User: The target is a bacterial protein containing a DUF4440 domain, and the binder is an 85-residue minibinder.

Target: MADVERDVFGVLDAFMAALNAQDSAGMQATFHFPHYRLSTSGVQVYETADDYGIEVFKNRADTGEWDHSAWDHKRIVHADDNKAHVDVQFTRYRKDGSVIGVYPSLWIVTRIGGRWGVQARSSYAA

Starting binder: SRERFLEALRRVAERVAEIVRERGADERDGVNFIIYLIKYFKARAKGASYDTLFEFYSGAYEAAKKAKVSEREFAEFVRELKKNQ

Modelled complex:
Amino acid sequence: MADVERDVFGVLDAFMAALNAQDSAGMQATFHFPHYRLSTSGVQVYETADDYGIEVFKNRADTGEWDHSAWDHKRIVHADDNKAHVDVQFTRYRKDGSVIGVYPSLWIVTRIGGRWGVQARSSYAA
Amino acid sequence: SRERFLEALRRVAERVAEIVRERGADERDGVNFIIYLIKYFKARAKGASYDTLFEFYSGAYEAAKKAKVSEREFAEFVRELKKNQ
Repeated sequence: MADVERDVFGVLDAFMAALNAQDSAGMQATFHFPHYRLSTSGVQVYETADDYGIEVFKNRADTGEWDHSAWDHKRIVHADDNKAHVDVQFTRYRKDGSVIGVYPSLWIVTRIGGRWGVQARSSYAA
Repeated sequence: SRERFLEALRRVAERVAEIVRERGADERDGVNFIIYLIKYFKARAKGASYDTLFEFYSGAYEAAKKAKVSEREFAEFVRELKKNQ
């Protein structure tokens, strides 16, 4: 439904805004925990919100160059009233606007206790 | 500290008012953006539920868009307030 799409994309947009503000509390508020991330480095499980935040991102992704990220596209592949599989791509940028990298990803967003939150991600980024 | 936070909030509010005027946005959207930021940071300080934090953060983000605050400006304002909380 359009309502599911709006709500799910709203979660992804809120996450990106919090990431770019380097705001761990904002980032955590867009997730459900435990949160699962599959990546080129393996599988990570963030059991509680305290296990995840901006420093986790920067230690993994920030070689001292990262300034901000942006969504290139978001498309729901499958969804029902409580779960969405979202085909996404995001780009990481340096302060001067040059590209660090472009990364496709699959994000799994779930509705638990009435709140949509990102439960898992499969990413080609480190 | 509370004093540094209020000073940072005043600077953000002044800049948002300028943005609204410069870009022809509705003053009410600028005010709503500031209100949601206040609600978010108060809820954050109280350890409110993620449902509440998400509601206020999402409200701030949507109000910022209507006020013609850019993505970059939004991130800068949040960082400034967070740094001074």

What is the site like?

Reply: It is mostly helical. Small target residues such as Ala14, Ala17, Ala18, Ala21 and Gly26 make up much of it, alongside charged ones including Asp13, Asp23 and Arg115. All structures and binding outcomes here are predicted rather than measured.

User: Taking the starting binder as the reference, what happens with glycine in place of Tyr40 and phenylalanine in place of Asp51?

Reply: The mutant ranks worse. Binder Tyr40, in helix 2, hydrogen-bonds to target Asp23 and the Gly26 backbone, while binder Asp51, in helix 3, forms a salt bridge with target Arg115. Neither replacement can make those bonds. The mutant cannot be placed reliably on the target, and neither edit can be singled out.

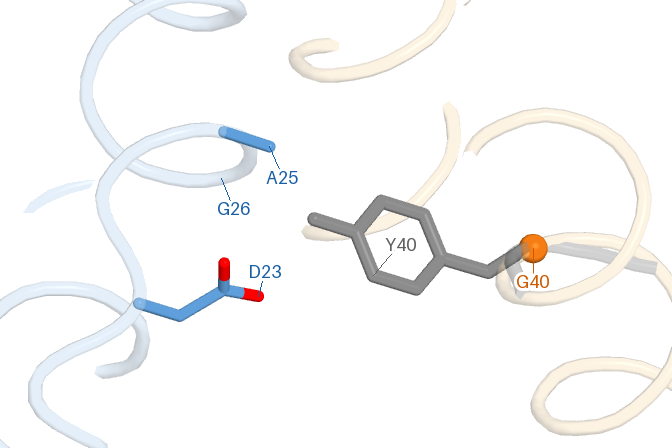
Glycine in place of binder Tyr40, overlaid on the reference pose near target Asp23, Ala25 and Gly26, with the old side chain gray, the new residue orange and the target blue. Throughout, dashed lines are the polar contacts of just the one model drawn; the description keeps to bonds found in a majority of the models.

User: What about phenylalanine in place of Tyr40?

Reply: It scores far below the reference. Phenylalanine keeps the ring but lacks the hydroxyl that bonds to target Asp23 and Gly26. No dependable binding arrangement emerges, which suggests that this hydroxyl helps anchor the binder.

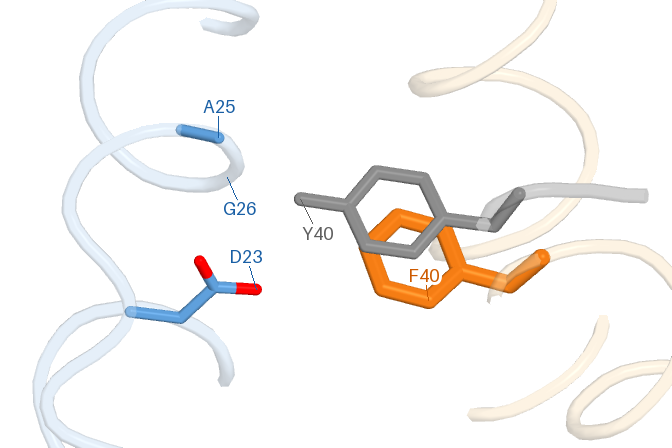
Phenylalanine in place of binder Tyr40, with target Asp23, Ala25 and Gly26.

User: And histidine in place of Tyr40?

Reply: That is a large predicted loss, again with uncertain placement. Histidine can form hydrogen bonds, but it is shorter than tyrosine and probably cannot reach the same target partners.

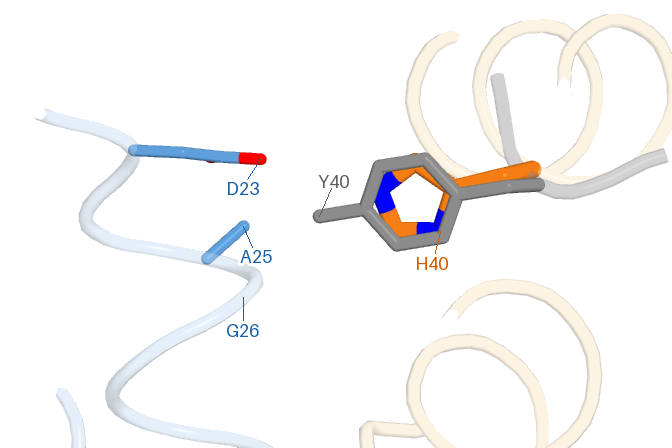
Histidine in place of binder Tyr40, with target Asp23, Ala25 and Gly26.

User: How does serine in place of Asp51 fare?

Reply: It ranks better and becomes the reference. The binder's aspartate lies against target Arg115 in a salt bridge, whereas serine only grazes it. The bridge appears dispensable, though the contacts do not explain the gain.

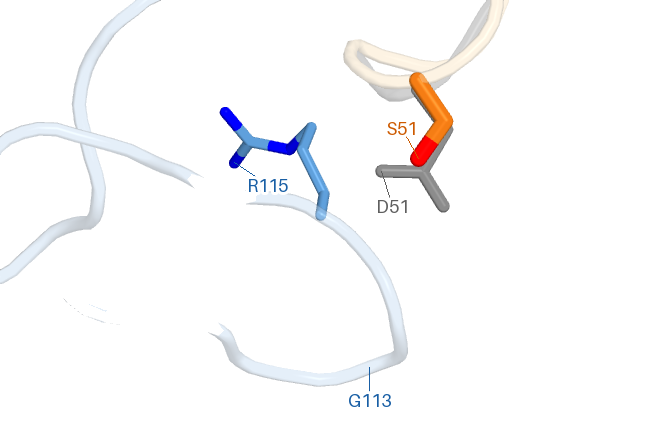
Serine in place of binder Asp51, with target Gly113 and Arg115.

User: With Ser51 carried forward, what about leucine in place of Phe74?

Reply: It is predicted to weaken binding greatly. Binder Phe74, in helix 4, rests on target Ala17, and the mutant's position on the target is unclear. Leucine is also hydrophobic, so the ring's size or flat shape may be what matters.

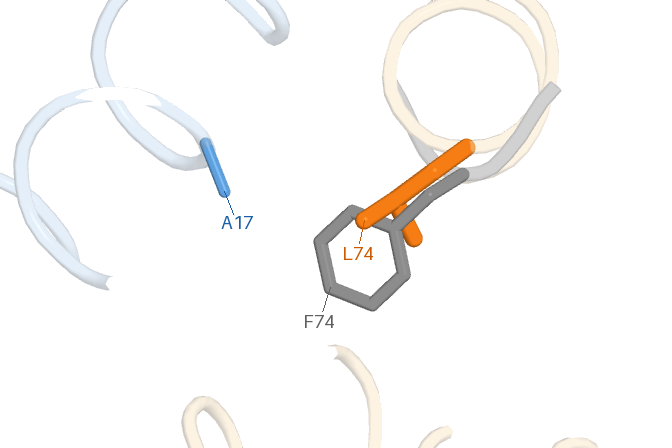
Leucine in place of binder Phe74, with target Ala17.

User: What about histidine in place of Phe54 together with lysine in place of Arg72?

Reply: The pair is inferior by the score. Binder Phe54 touches target Val11 and Thr30, while histidine keeps only Val11. In this reference, binder Arg72 forms a salt bridge with target Asp67, but the shorter lysine finds no lasting partner. Either loss could contribute.

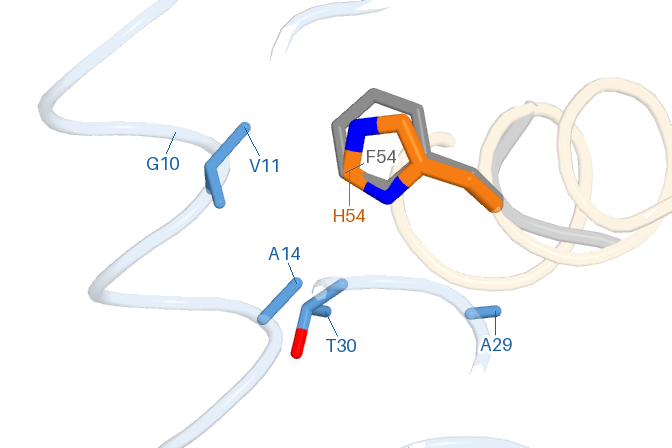
Histidine in place of binder Phe54, with target Val11, Ala14 and Thr30.

User: And asparagine in place of Arg79?

Reply: It scores below the reference. Binder Arg79, in helix 4, hydrogen-bonds to the backbone of target Asn20 and lies along Ala21 and Gln22. Asparagine merely brushes Ala21, probably for lack of reach. Elsewhere, binder Tyr57 loses target Ala17, and new hydrogen bonds from binder Arg72 and Lys82 to target His68 and Gln22 apparently fail to compensate.

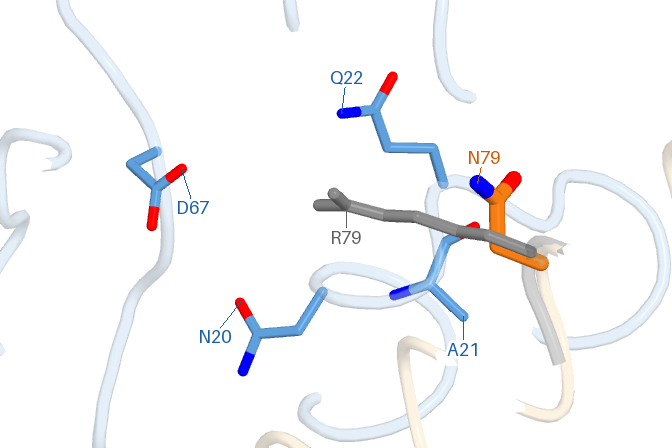
Asparagine in place of binder Arg79, with target Asn20, Ala21 and Gln22.

User: What does glutamate in place of Ala75 do?

Reply: The mutant ranks far worse. Binder Ala75, in helix 4, sits against target Asn20 and Ala21. A long, charged side chain plausibly does not fit there, although the mutant yields no reliable complex to confirm this.

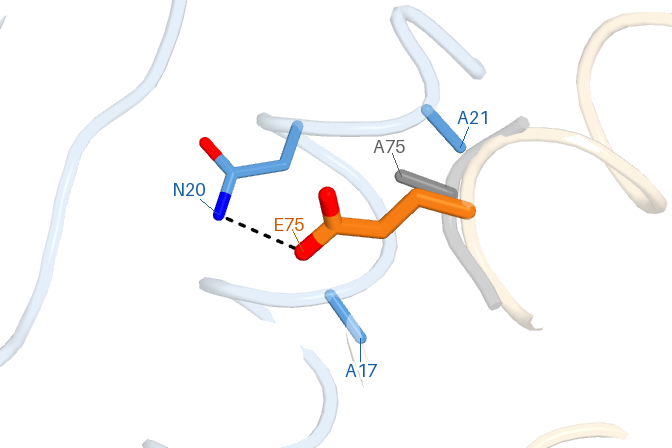
Glutamate in place of binder Ala75, with target Ala17, Asn20 and Ala21.

User: How about phenylalanine in place of Tyr57?

Reply: It is a large predicted gain, and this mutant becomes the reference. Binder Tyr57, in helix 3, contacts target Ala17, Ala18 and Gly26 and hydrogen-bonds to the Ala18 backbone. Phenylalanine gives up that bond and covers Ala14, Ala17 and Ala18, so a wholly nonpolar ring may settle better onto their methyl groups. Binder Tyr50 also gains contact with target Arg115, while binder Tyr61 loses target Asp13.

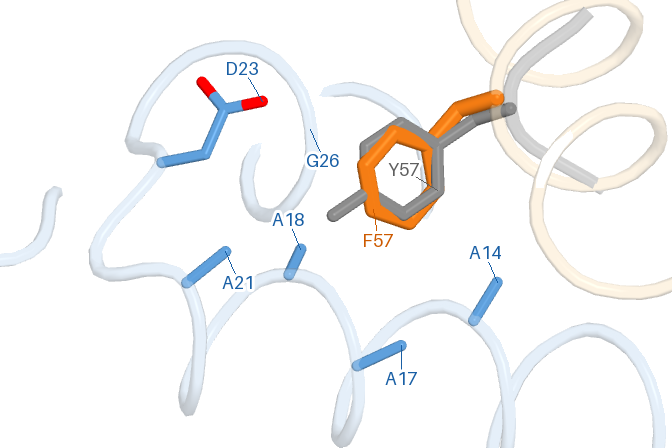
Phenylalanine in place of binder Tyr57, with target Ala14, Ala17, Ala18 and Gly26.

User: Building on Ser51 and Phe57, what about lysine in place of Arg44 and lysine in place of Tyr61?

Reply: This mutant ranks worse. At binder position 44, lysine preserves the salt bridge to target Asp23 and the contact with Ala25. At position 61, it touches target Asp13 and Ala14 as well as the Ala17 that tyrosine covers. Losing the ring may matter, but the contacts give no clear cause and the edits are not separated.

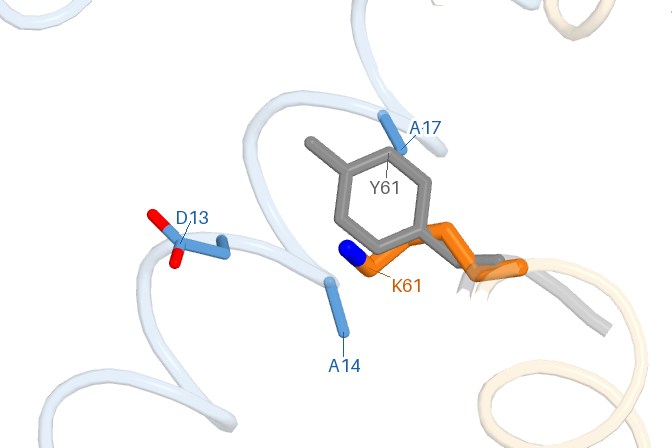
Lysine in place of binder Tyr61, with target Asp13, Ala14 and Ala17.

User: And alanine in place of Lys42?

Reply: It scores about level with the reference, which stays unchanged. Neither side chain at this position in binder helix 2 makes persistent contact with the target, consistent with the neutral result.

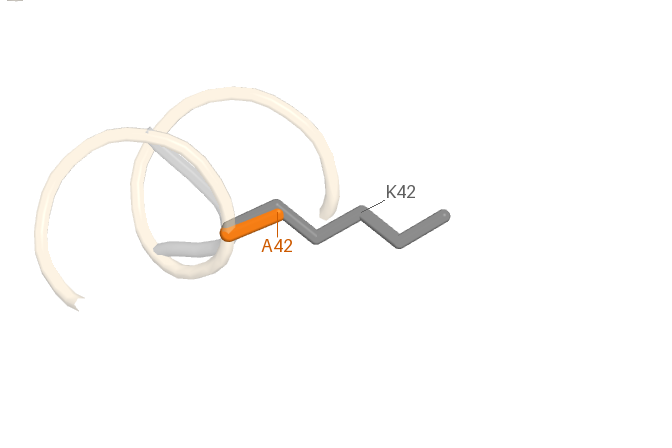
Alanine in place of binder Lys42, with no target residue near enough to draw.

User: What about leucine in place of Phe57 plus glycine in place of Ala75?

Reply: The mutant is far inferior by the score. Binder Leu57 keeps target Ala14 and Ala18 but trades Ala17 for Gly26. Without alanine's methyl group, binder Gly75 hardly reaches target Asn20 and Ala21. Among other shifts, binder Arg44 and Phe54 lose target Ala25 and Thr30 respectively, and binder Glu62 approaches the similarly charged target Asp13. Both edits may disturb the fit.

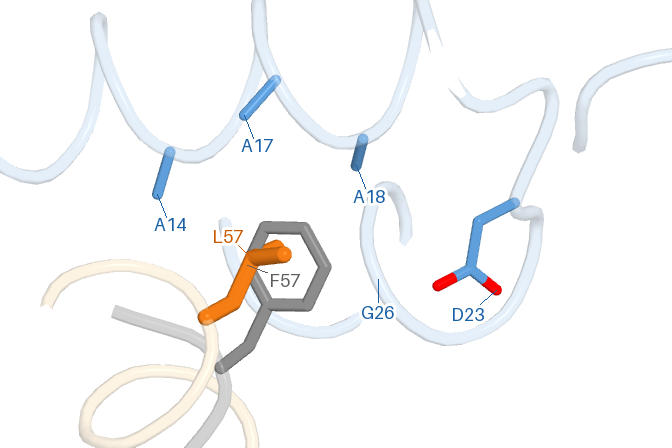
Leucine in place of binder Phe57 in the double mutant, with target Ala14, Ala17, Ala18 and Gly26.

User: And leucine in place of Phe57 alone?

Reply: It is predicted to weaken binding. Leucine leaves target Ala14, Ala17 and Ala18 and touches only Gly26, suggesting that a flat ring covers the alanines better. Binder Tyr61 and Arg72 pick up target Asp13 and His68 respectively. The loss is smaller than the double mutant's, so Gly75 probably adds a cost there.

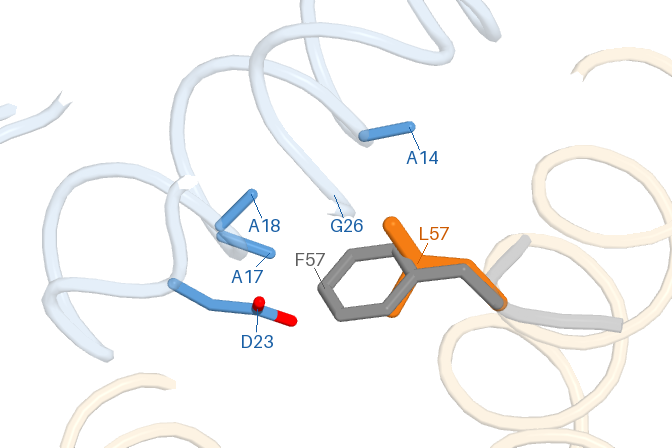
Leucine in place of binder Phe57, with target Ala14, Ala17, Ala18 and Gly26.

User: What does histidine in place of Phe54 do by itself?

Reply: It ranks about the same and is not carried forward. Binder Phe54 now touches target Val11, Ala14 and Thr30, and histidine retains only Val11, so the position seems tolerant. That points toward lysine in place of Arg72 as the cause of the earlier paired loss, though the reference has since changed.

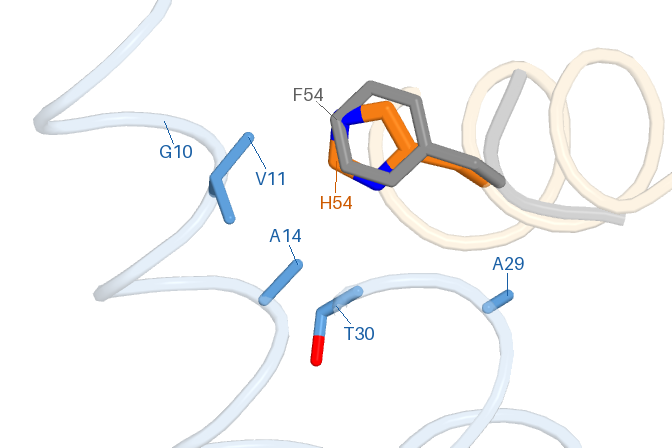
Histidine in place of binder Phe54, with target Val11, Ala14 and Thr30.

User: How about aspartate in place of Tyr50 and valine in place of Arg79?

Reply: Together they give a predicted loss. Binder Tyr50, in helix 3, spans target Gln28, Ala29, Ala49 and Arg115, while aspartate reaches only Ala29. Valine keeps target Ala21 but cannot make arginine's hydrogen bond to the Asn20 backbone. Binder Phe54 also loses target Ala14. Either shortened side chain could be responsible.

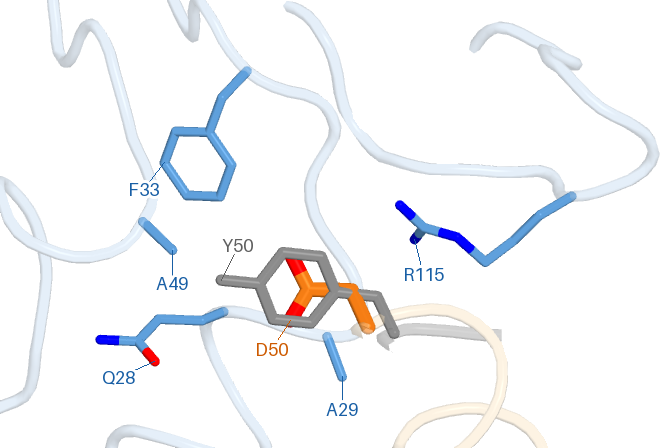
Aspartate in place of binder Tyr50, with target Gln28, Ala29, Ala49 and Arg115.

User: What about tyrosine in place of Phe54 and leucine in place of Lys82?

Reply: This mutant scores above the reference and replaces it. Binder Tyr54 keeps the ring's contacts with target Val11, Ala14 and Thr30, and its hydroxyl adds hydrogen bonds to the backbone of Gly10 and Val11. Binder Leu82 stays against target Asp23 but drops lysine's hydrogen bond to the Gln22 backbone. The new bonds are a plausible reason for the gain, but neither edit is tested alone.

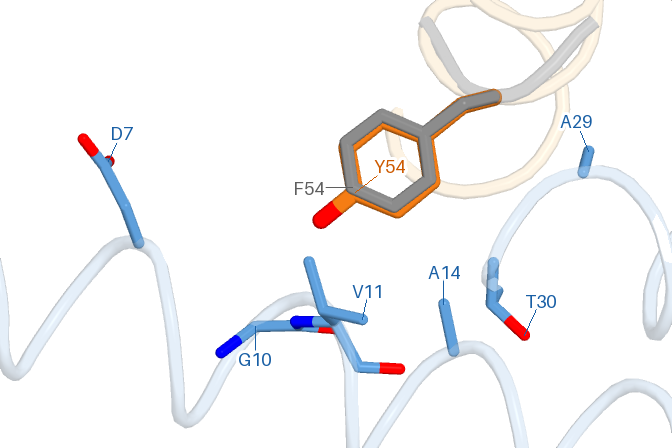
Tyrosine in place of binder Phe54, with target Gly10, Val11, Ala14 and Thr30.

User: With those carried forward, what about arginine in place of Tyr40 and isoleucine in place of Val78?

Reply: The mutant ranks far worse, and its placement is uncertain. In the reference, binder Tyr40 bonds to target Asp23 and Gly26, and binder Val78 rests on target Ala21. Arginine could in principle pair with aspartate, but the result matches the losses seen whenever Tyr40 is replaced. The bulkier isoleucine may also contribute.

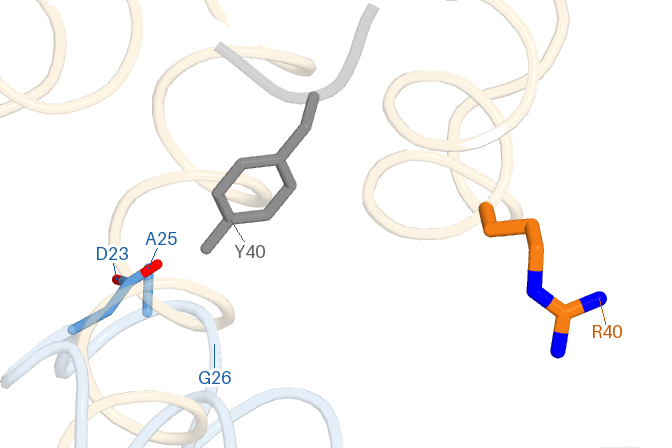
Arginine in place of binder Tyr40, overlaid on the reference pose near target Asp23, Ala25 and Gly26.

User: Which design ranks best overall?

Reply: It is the one with serine in place of Asp51, tyrosine in place of Phe54, phenylalanine in place of Tyr57 and leucine in place of Lys82. It scores far above the starting binder, and its interface is predicted with confidence.

Final binder: SRERFLEALRRVAERVAEIVRERGADERDGVNFIIYLIKYFKARAKGASYSTLYEFFSGAYEAAKKAKVSEREFAEFVRELLKNQ

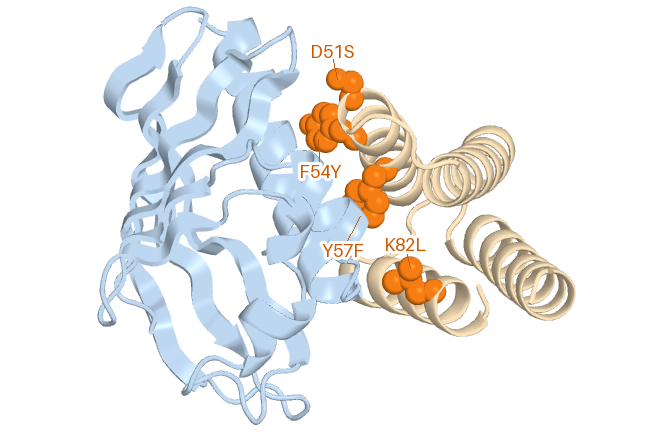
The whole final complex, with the target pale blue, the binder pale orange and the side chains that differ from the start as orange spheres.

User: What does this target want from a binder?

Reply: The predictions favor aromatic rings over the target's alanines: binder Phe57 across target Ala14, Ala17 and Ala18, and binder Phe74 on target Ala17. Binder Tyr50, Tyr61 and Val78 add packing, though they are changed only in double mutants. Binder position 75 suits a small alanine against target Asn20 and Ala21.

They also favor polar groups with enough reach. Binder Tyr40 bonds to target Asp23 and the Gly26 backbone, binder Arg44 pairs with the same aspartate, and binder Arg79 reaches the backbone of target Asn20. Binder position 51 does better with serine than aspartate, and Tyr54 with Leu82 is favored as a pair. A tyrosine hydroxyl has to be judged by its surroundings: it appears necessary at 40, possibly helpful at 54 and better omitted at 57.

In the binder, the predictions argue against replacing Tyr40, exchanging the rings at 57 or 74 for leucine, shortening Arg79, or putting glutamate, and probably glycine, at 75.